A tryptophan on a β-strand stood out at the chosen site of the target, a GNAT family N-acetyltransferase from Actinomycetes. The site also took in two more tryptophans and helical stretches that mixed aliphatic and acidic side chains. All structures and all shifts in binding described here were computed, and none was checked by experiment.

Target sequence: MEEQIWRLRRGGEVIGEIRVDSGDFPWLSGRFAARAGYAAVEPLFAEELALLEVIESGEEIDHDAWEAAYARIADEMELVAPDGRPVAGFLLHISGPDAWFRWSDVPSTEG

Starting minibinder, 81 residues: SEELRLRTQEAQFKILLERLRELVRRRKREGFRFSEEDVEALIRRYYEEAKGILPASLLTPELQRELYDGPARVAREALAE

The predicted pose of the binder on its target:
């Protein structure tokens, strides 16, 4: 089967779907389809991306600010694999109809 | 969109290196003394994690050097402080 549907879930509710159509290991990429409930968290994804986009201008990334912004995504949401299991850790970016992410069976390392 | 994706992936690598720097600084403040074995294990751990962030398509010669050298440089700079 070519179709790989990953789901973004918040409080038990699926709020978006990612139809994976490509990969560049270890990253997966695809089309994002928002459901009801996504609008409430869309600003979180916009904020974390804006903090990263400063690299385009050569500015230093405020890594503490980015980690704080991303923690809200990681703490409030789950990424669910096509088999229905939530992954242990994930780094997910959403920009309009595009999503790209990586995941792990192990929570990310904290210093 | 592809440009944004690639830039965010590079940004994630830079963030990882800063996390390593902060980890070393924190462990030193807590009184931990790094043996050479500790340093080498830490460098290897962060190198392996960095390989999981950077896709093959981003591995220019410059980025390959940063991937190989960056974790060691950052860890040892923080140790020398």
């Amino acid at each position: 089967m070519e179709e790989q549907i990953w789901r973004l879930r918040r409080g038990g509710e699926v709020i978006g779907e990612i139809r994976v159509d490509s990969g560049d290991f270890p990253w997966l990429s695809g089309r994002f389809a928002a459901r009801a409930g996504y609008a409430a968290v869309e600003p979180l994804f916009a904020e974390e991306l804006a903090l990263l986009e400063v690299i385009e201008s050569g500015e230093e990334i405020d890594h503490d600010a980015w980690e704080a912004a991303y923690a809200r995504i990681a703490d409030e949401m789950e990424l669910v694999a096509p088999d229905g299991r939530p992954v242990a850790g994930f780094l997910l970016h959403i920009s309009g109809p595009d999503a790209w992410f990586r995941w792990s069976d192990v929570p990310s390392t904290e210093g | 969109s592809e440009e944004l994706r690639l830039r965010t992936q590079e940004a994630q690598f830079k963030i990882l290196l800063e996390r390593l720097r902060e980890l070393v600084r924190r462990r030193k403040r807590e009184g931990f003394r790094f043996s050479e074995e500790d340093v080498e294990a830490l460098i290897r751990r962060y190198y392996e994690e960095a390989k999981g962030i950077l896709p093959a398509s981003l591995l220019t010669p410059e980025l390959q050097r940063e991937l190989y050298d960056g974790p060691a440089r950052v860890a040892r700079e923080a140790l020398a402080e």

The binder laid its first helix across the site, while the end of its second helix and the following loop met target D24 and W27. Each candidate was made from the template, meaning the best design up to that point.

Q9Y replaced a glutamine in the binder's first helix that rested against target W27. The candidate came out far ahead in the prediction and became the template. The tyrosine also lay against W27, and the backbone of binder A56 gained a hydrogen bond to target D24. An aromatic ring probably matched the broad indole surface better than a polar amide did.

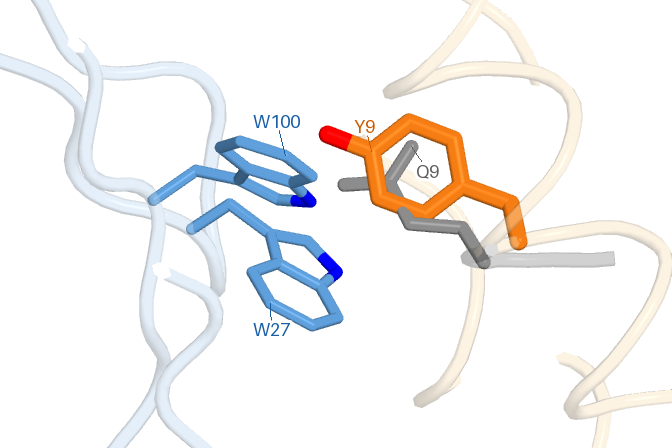
Q9Y beside target W27 and W100, with the old side chain gray, the new one orange and target residues blue. Only one of the repeated predictions is pictured each time, with dashes for its possible hydrogen bonds; the description keeps to bonds found in a majority of the models.

A11E put a carboxylate where a first-helix alanine touched target L52. It was far inferior by the score, and the binder could not be placed reliably. A larger, charged side chain likely fitted poorly against leucine, with target E53 and E56 nearby.

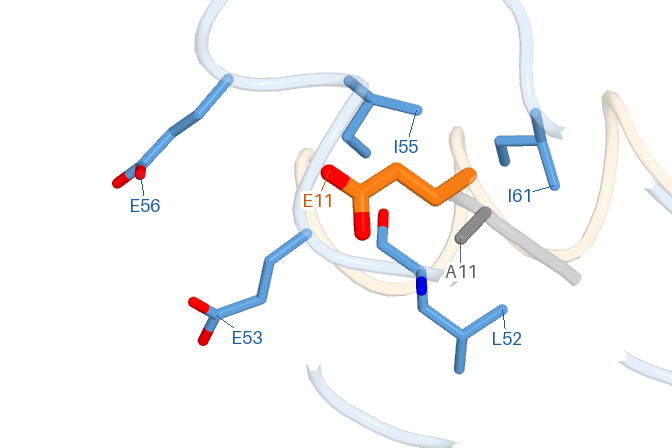
A11E overlaid on the earlier pose, near target L52, E53, I55 and E56.

Q12L changed a first-helix glutamine that sat against target W66 and L91. The prediction was about level, so the template stayed. Leucine kept both partners and reached target W27 and L52, but binder S1 lost its bond to target D98 and binder T8 its packing on target W100. Gains and losses may have cancelled.

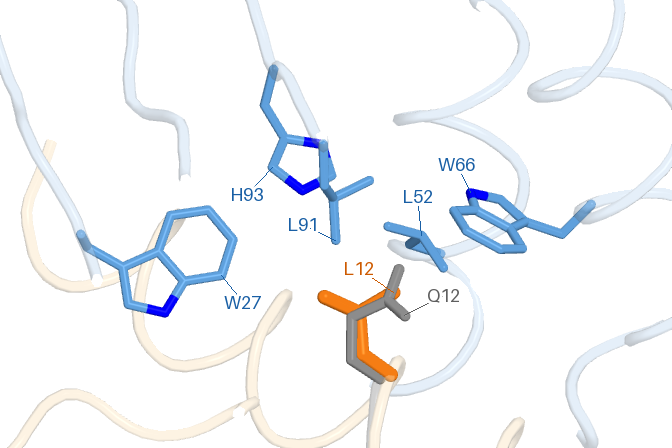
Q12L among target W27, L52, W66 and L91.

T8F and S57N were made together. In the first helix, T8 touched target L52 and W100 and hydrogen-bonded to the latter, while S57 in the loop bonded to target D24. The pair was expected to reduce affinity greatly. No dependable binding pose emerged. Crowding by the ring or disturbed hydrogen bonds were plausible causes, but neither edit was isolated.

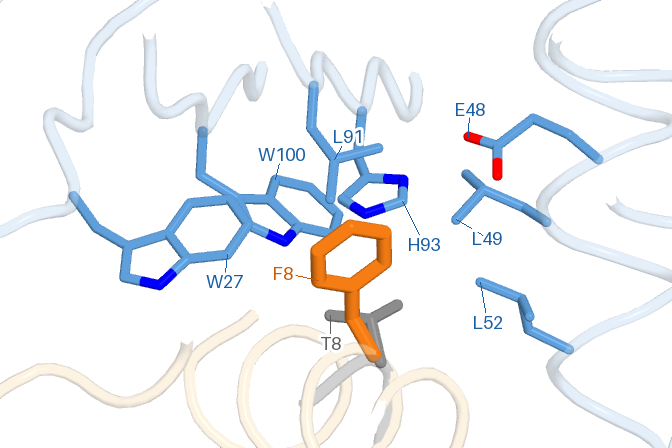
T8F overlaid on the earlier pose, near target L49, L52 and W100.

Q12E gave a negative charge to the glutamine lying on target W66 and L91. This candidate came out behind in the prediction. Glutamate formed a salt bridge with target R102 but left both packing partners. Since leucine had been tolerated, neutral packing seemed more useful here than an ion pair.

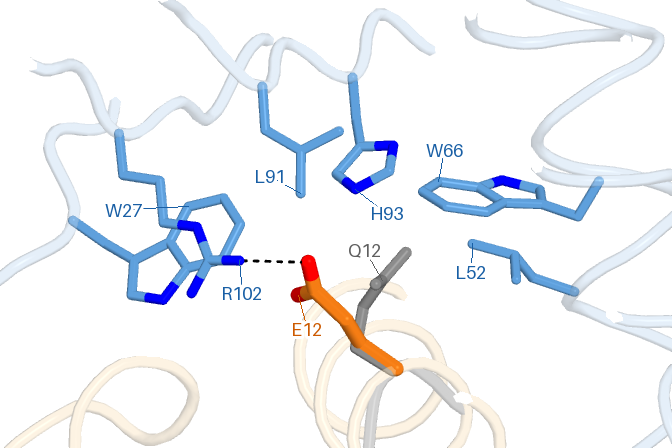
Q12E with target W66, L91 and R102.

L4F enlarged a leucine near the start of the first helix that contacted target E53 and W100. By the score, it was much inferior. Phenylalanine touched target L49 and E53 but not W100, and binder S1, T8 and E22 lost contacts too. The ring may have shifted the whole helix.

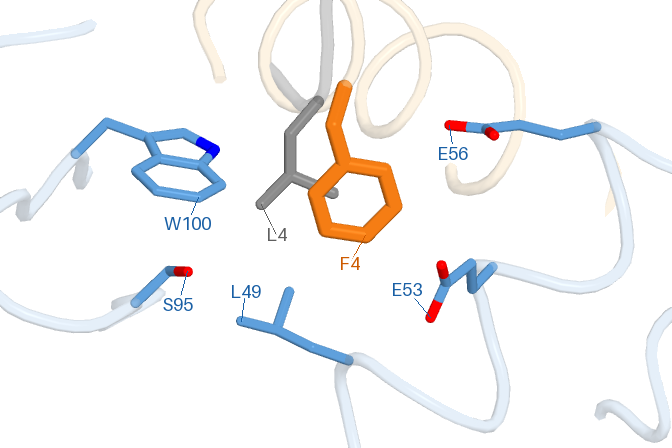
L4F near target L49, E53 and W100.

S57Y replaced the loop serine whose side chain and backbone both hydrogen-bonded to target D24. A large drop in affinity was predicted. Tyrosine merely leaned on D24, and the backbone bond between binder A56 and target F25 disappeared. Its bulk probably kept the loop from seating closely.

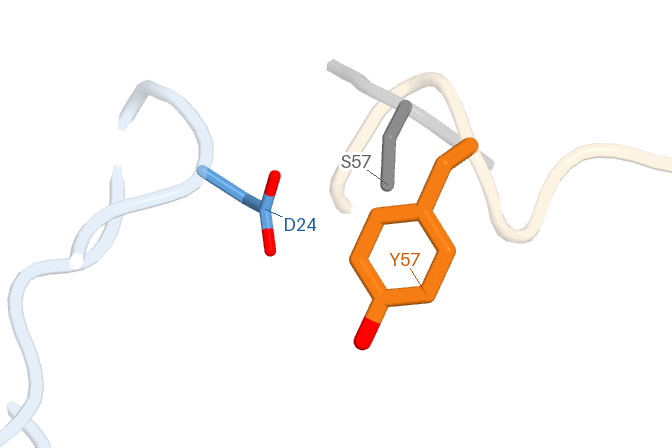
S57Y beside target D24.

L54F altered a loop leucine that only grazed target F25, P26 and W27. The candidate was superior by the score and became the template, now carrying Q9Y and L54F. Phenylalanine made equally faint contact, and binder S1, T8 and E10 each lost an interaction, so the contacts did not explain the gain.

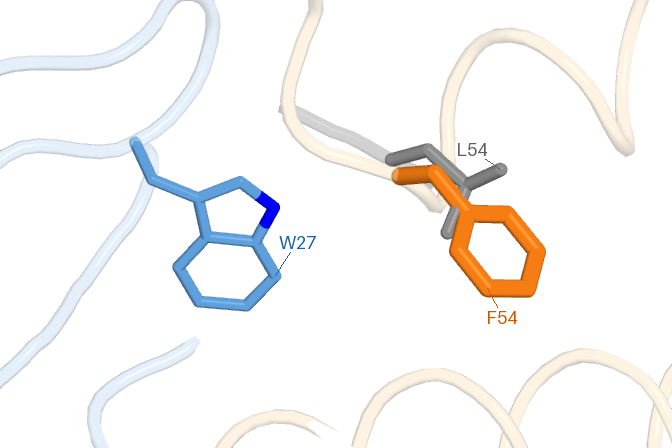
L54F beside target W27.

Y9K exchanged the tyrosine on target W27 for lysine. It fell far behind in the prediction. Lysine still reached W27, but binder R7 lost its salt bridge to target E53 and binder T8 its hydrogen bond to target W100. Like glutamine, this flexible chain probably anchored the helix less well than a ring.

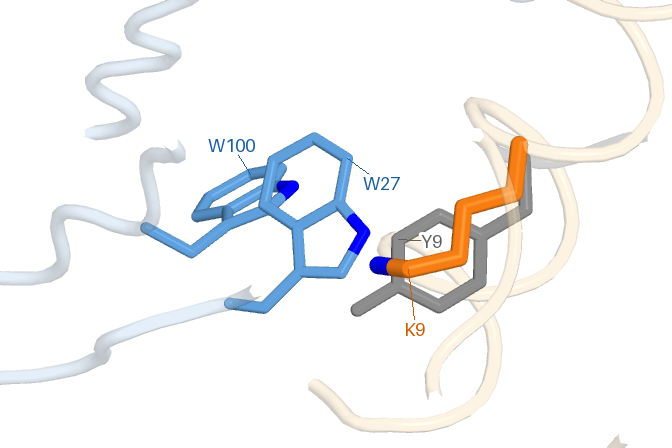
Y9K with target W27 and W100.

R7N shortened a first-helix arginine that paired with target E53 and lay along E56. The edit was expected to reduce affinity sharply, and the binder's placement became uncertain. Asparagine presumably lacked the reach and charge to engage these glutamates.

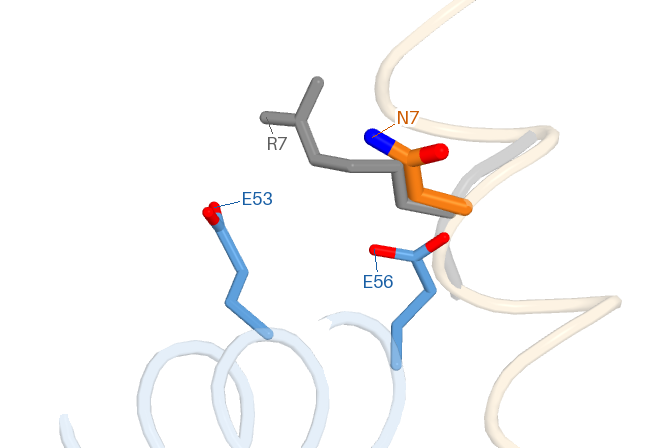
R7N overlaid on the earlier pose, with target E53 and E56.

Y9D and S57A together changed the tyrosine on target W27 and the serine bonded to target D24. The candidate was far inferior by the score and gave no trustworthy pose. Removing the ring, removing the serine hydroxyl or bringing another acid to an acidic site could each have contributed.

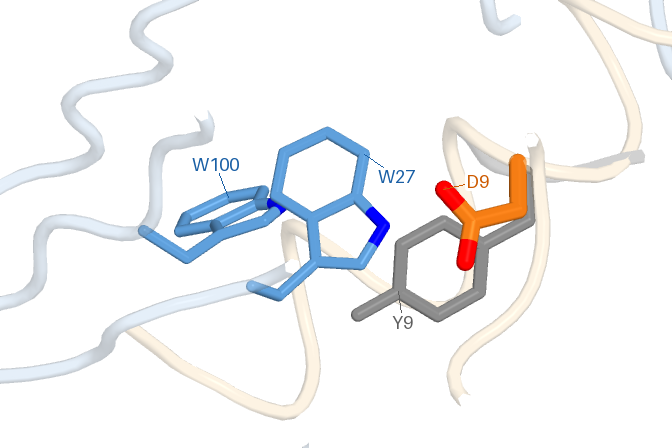
Y9D overlaid on the earlier pose, with target W27 and W100.

P55L replaced the loop proline nestled against target D24 and W27. It came out far behind in the prediction, without a reliable pose. Leucine may have needed more room than the closely apposed loop allowed.

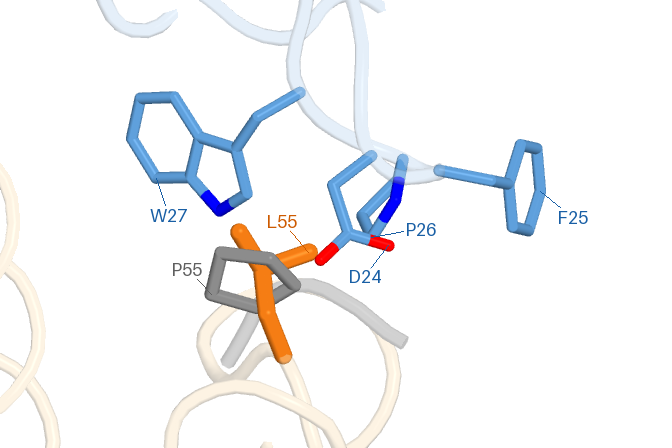
P55L near target D24, F25, P26 and W27.

R5N changed a first-helix arginine that hydrogen-bonded to target S29 and lay on W100. Predicted affinity fell steeply. The complex was too uncertain for its contacts to be read, but asparagine was probably too short to cover the tryptophan as arginine had.

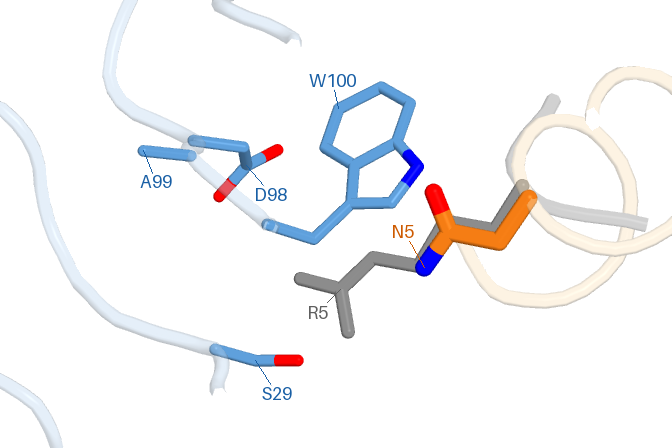
R5N overlaid on the earlier pose, near target S29 and W100.

P55Y put an aromatic ring in place of the proline on target D24 and W27. By the score, this was much inferior. No clear binding arrangement emerged, which again suggested limited space at this position.

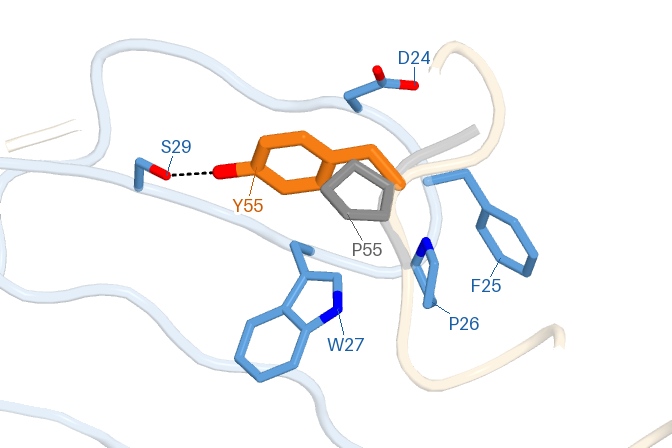
P55Y near target D24, W27 and S29.

S57D substituted aspartate for the loop serine that bonded to target D24 through both side chain and backbone. The candidate was inferior by the score. Aspartate kept the backbone bond and rested against D24, but the side-chain bond was gone and two negative charges now sat close together. As with tyrosine, losing the serine's bond probably mattered, and repulsion may have added to the cost.

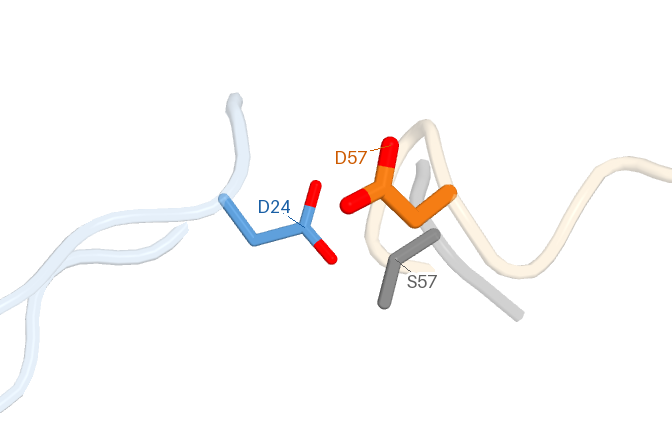
S57D beside target D24.

E10Y and P55W altered a first-helix glutamate with no steady target partner and the proline on target D24 and W27. The pair came out far behind in the prediction. Tyrosine only brushed target E56, while tryptophan spread over target G23, D24, W27 and S29. Binder K14 gained a hydrogen bond to the backbone of target I55, but the bonds from binder T8 to target W100 and binder A56 to target F25 were lost. Tryptophan may have displaced the loop, although its effect was not isolated.

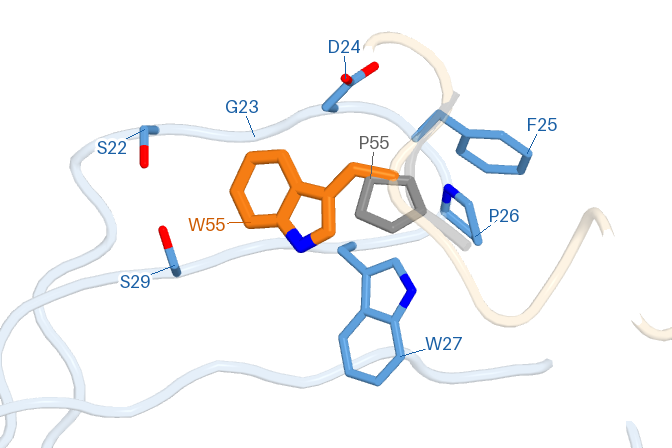
P55W with target G23, D24, W27 and S29.

E10R and P55G changed the same unpartnered glutamate and the same proline on target D24 and W27. This pair was expected to enhance affinity, and both edits were kept. Arginine lay against target E56, and glycine made only light contact with target D24, F25 and W27. Binder K14 gained its bond to the backbone of target I55, while binder L4 left target E53 and binder R5 lost its bond to target S29. A positive charge near an acidic helix, a less crowded loop or both could have explained the gain.

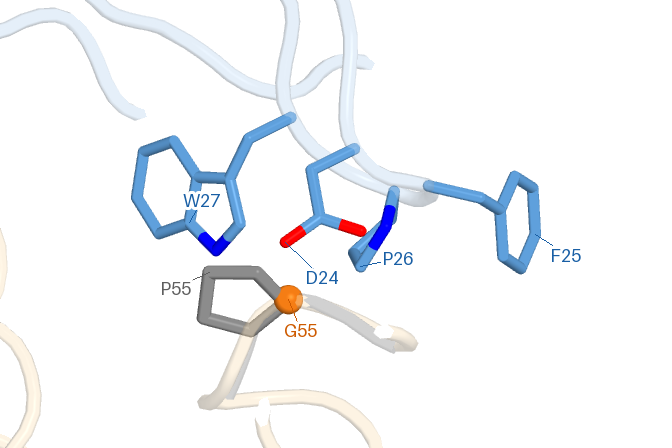
P55G near target D24, F25, P26 and W27.

That candidate was the best overall. It carried Q9Y, E10R, L54F and P55G, and came out far ahead of the start in the prediction, with a confidently modelled interface.

Final sequence: SEELRLRTYRAQFKILLERLRELVRRRKREGFRFSEEDVEALIRRYYEEAKGIFGASLLTPELQRELYDGPARVAREALAE

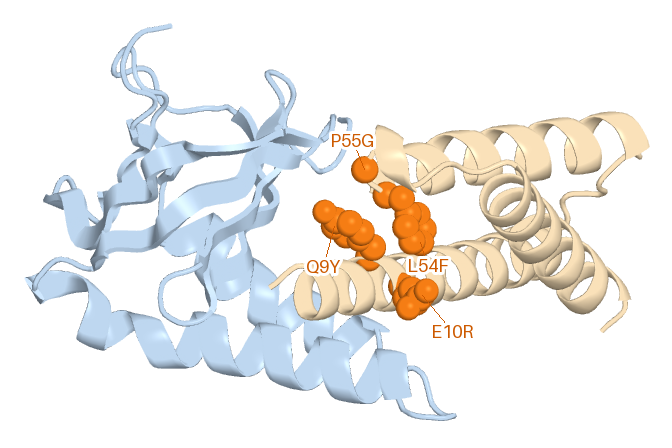
The final complex, with the target pale blue, the binder pale orange and side chains that differ from the start as orange spheres.

The predictions favored a first helix with an aromatic ring at binder position 9 against target W27. Binder L4, R5 and T8 covered target W100, and a small binder A11 fitted against target L52. Position 12 accepted neutral glutamine or leucine beside target W66. Long basic side chains suited target E53 and E56, clearly at binder position 7 and possibly at 10. In the binder's loop, the predictions favored phenylalanine at 54, a compact proline or glycine at 55, and serine at 57 to hydrogen-bond with target D24. They disfavored acids at 11, 12 and 57, lysine at 9, asparagine in place of R5 or R7, and added bulk at 4, 55 or 57, even where a larger side chain touched more of the target.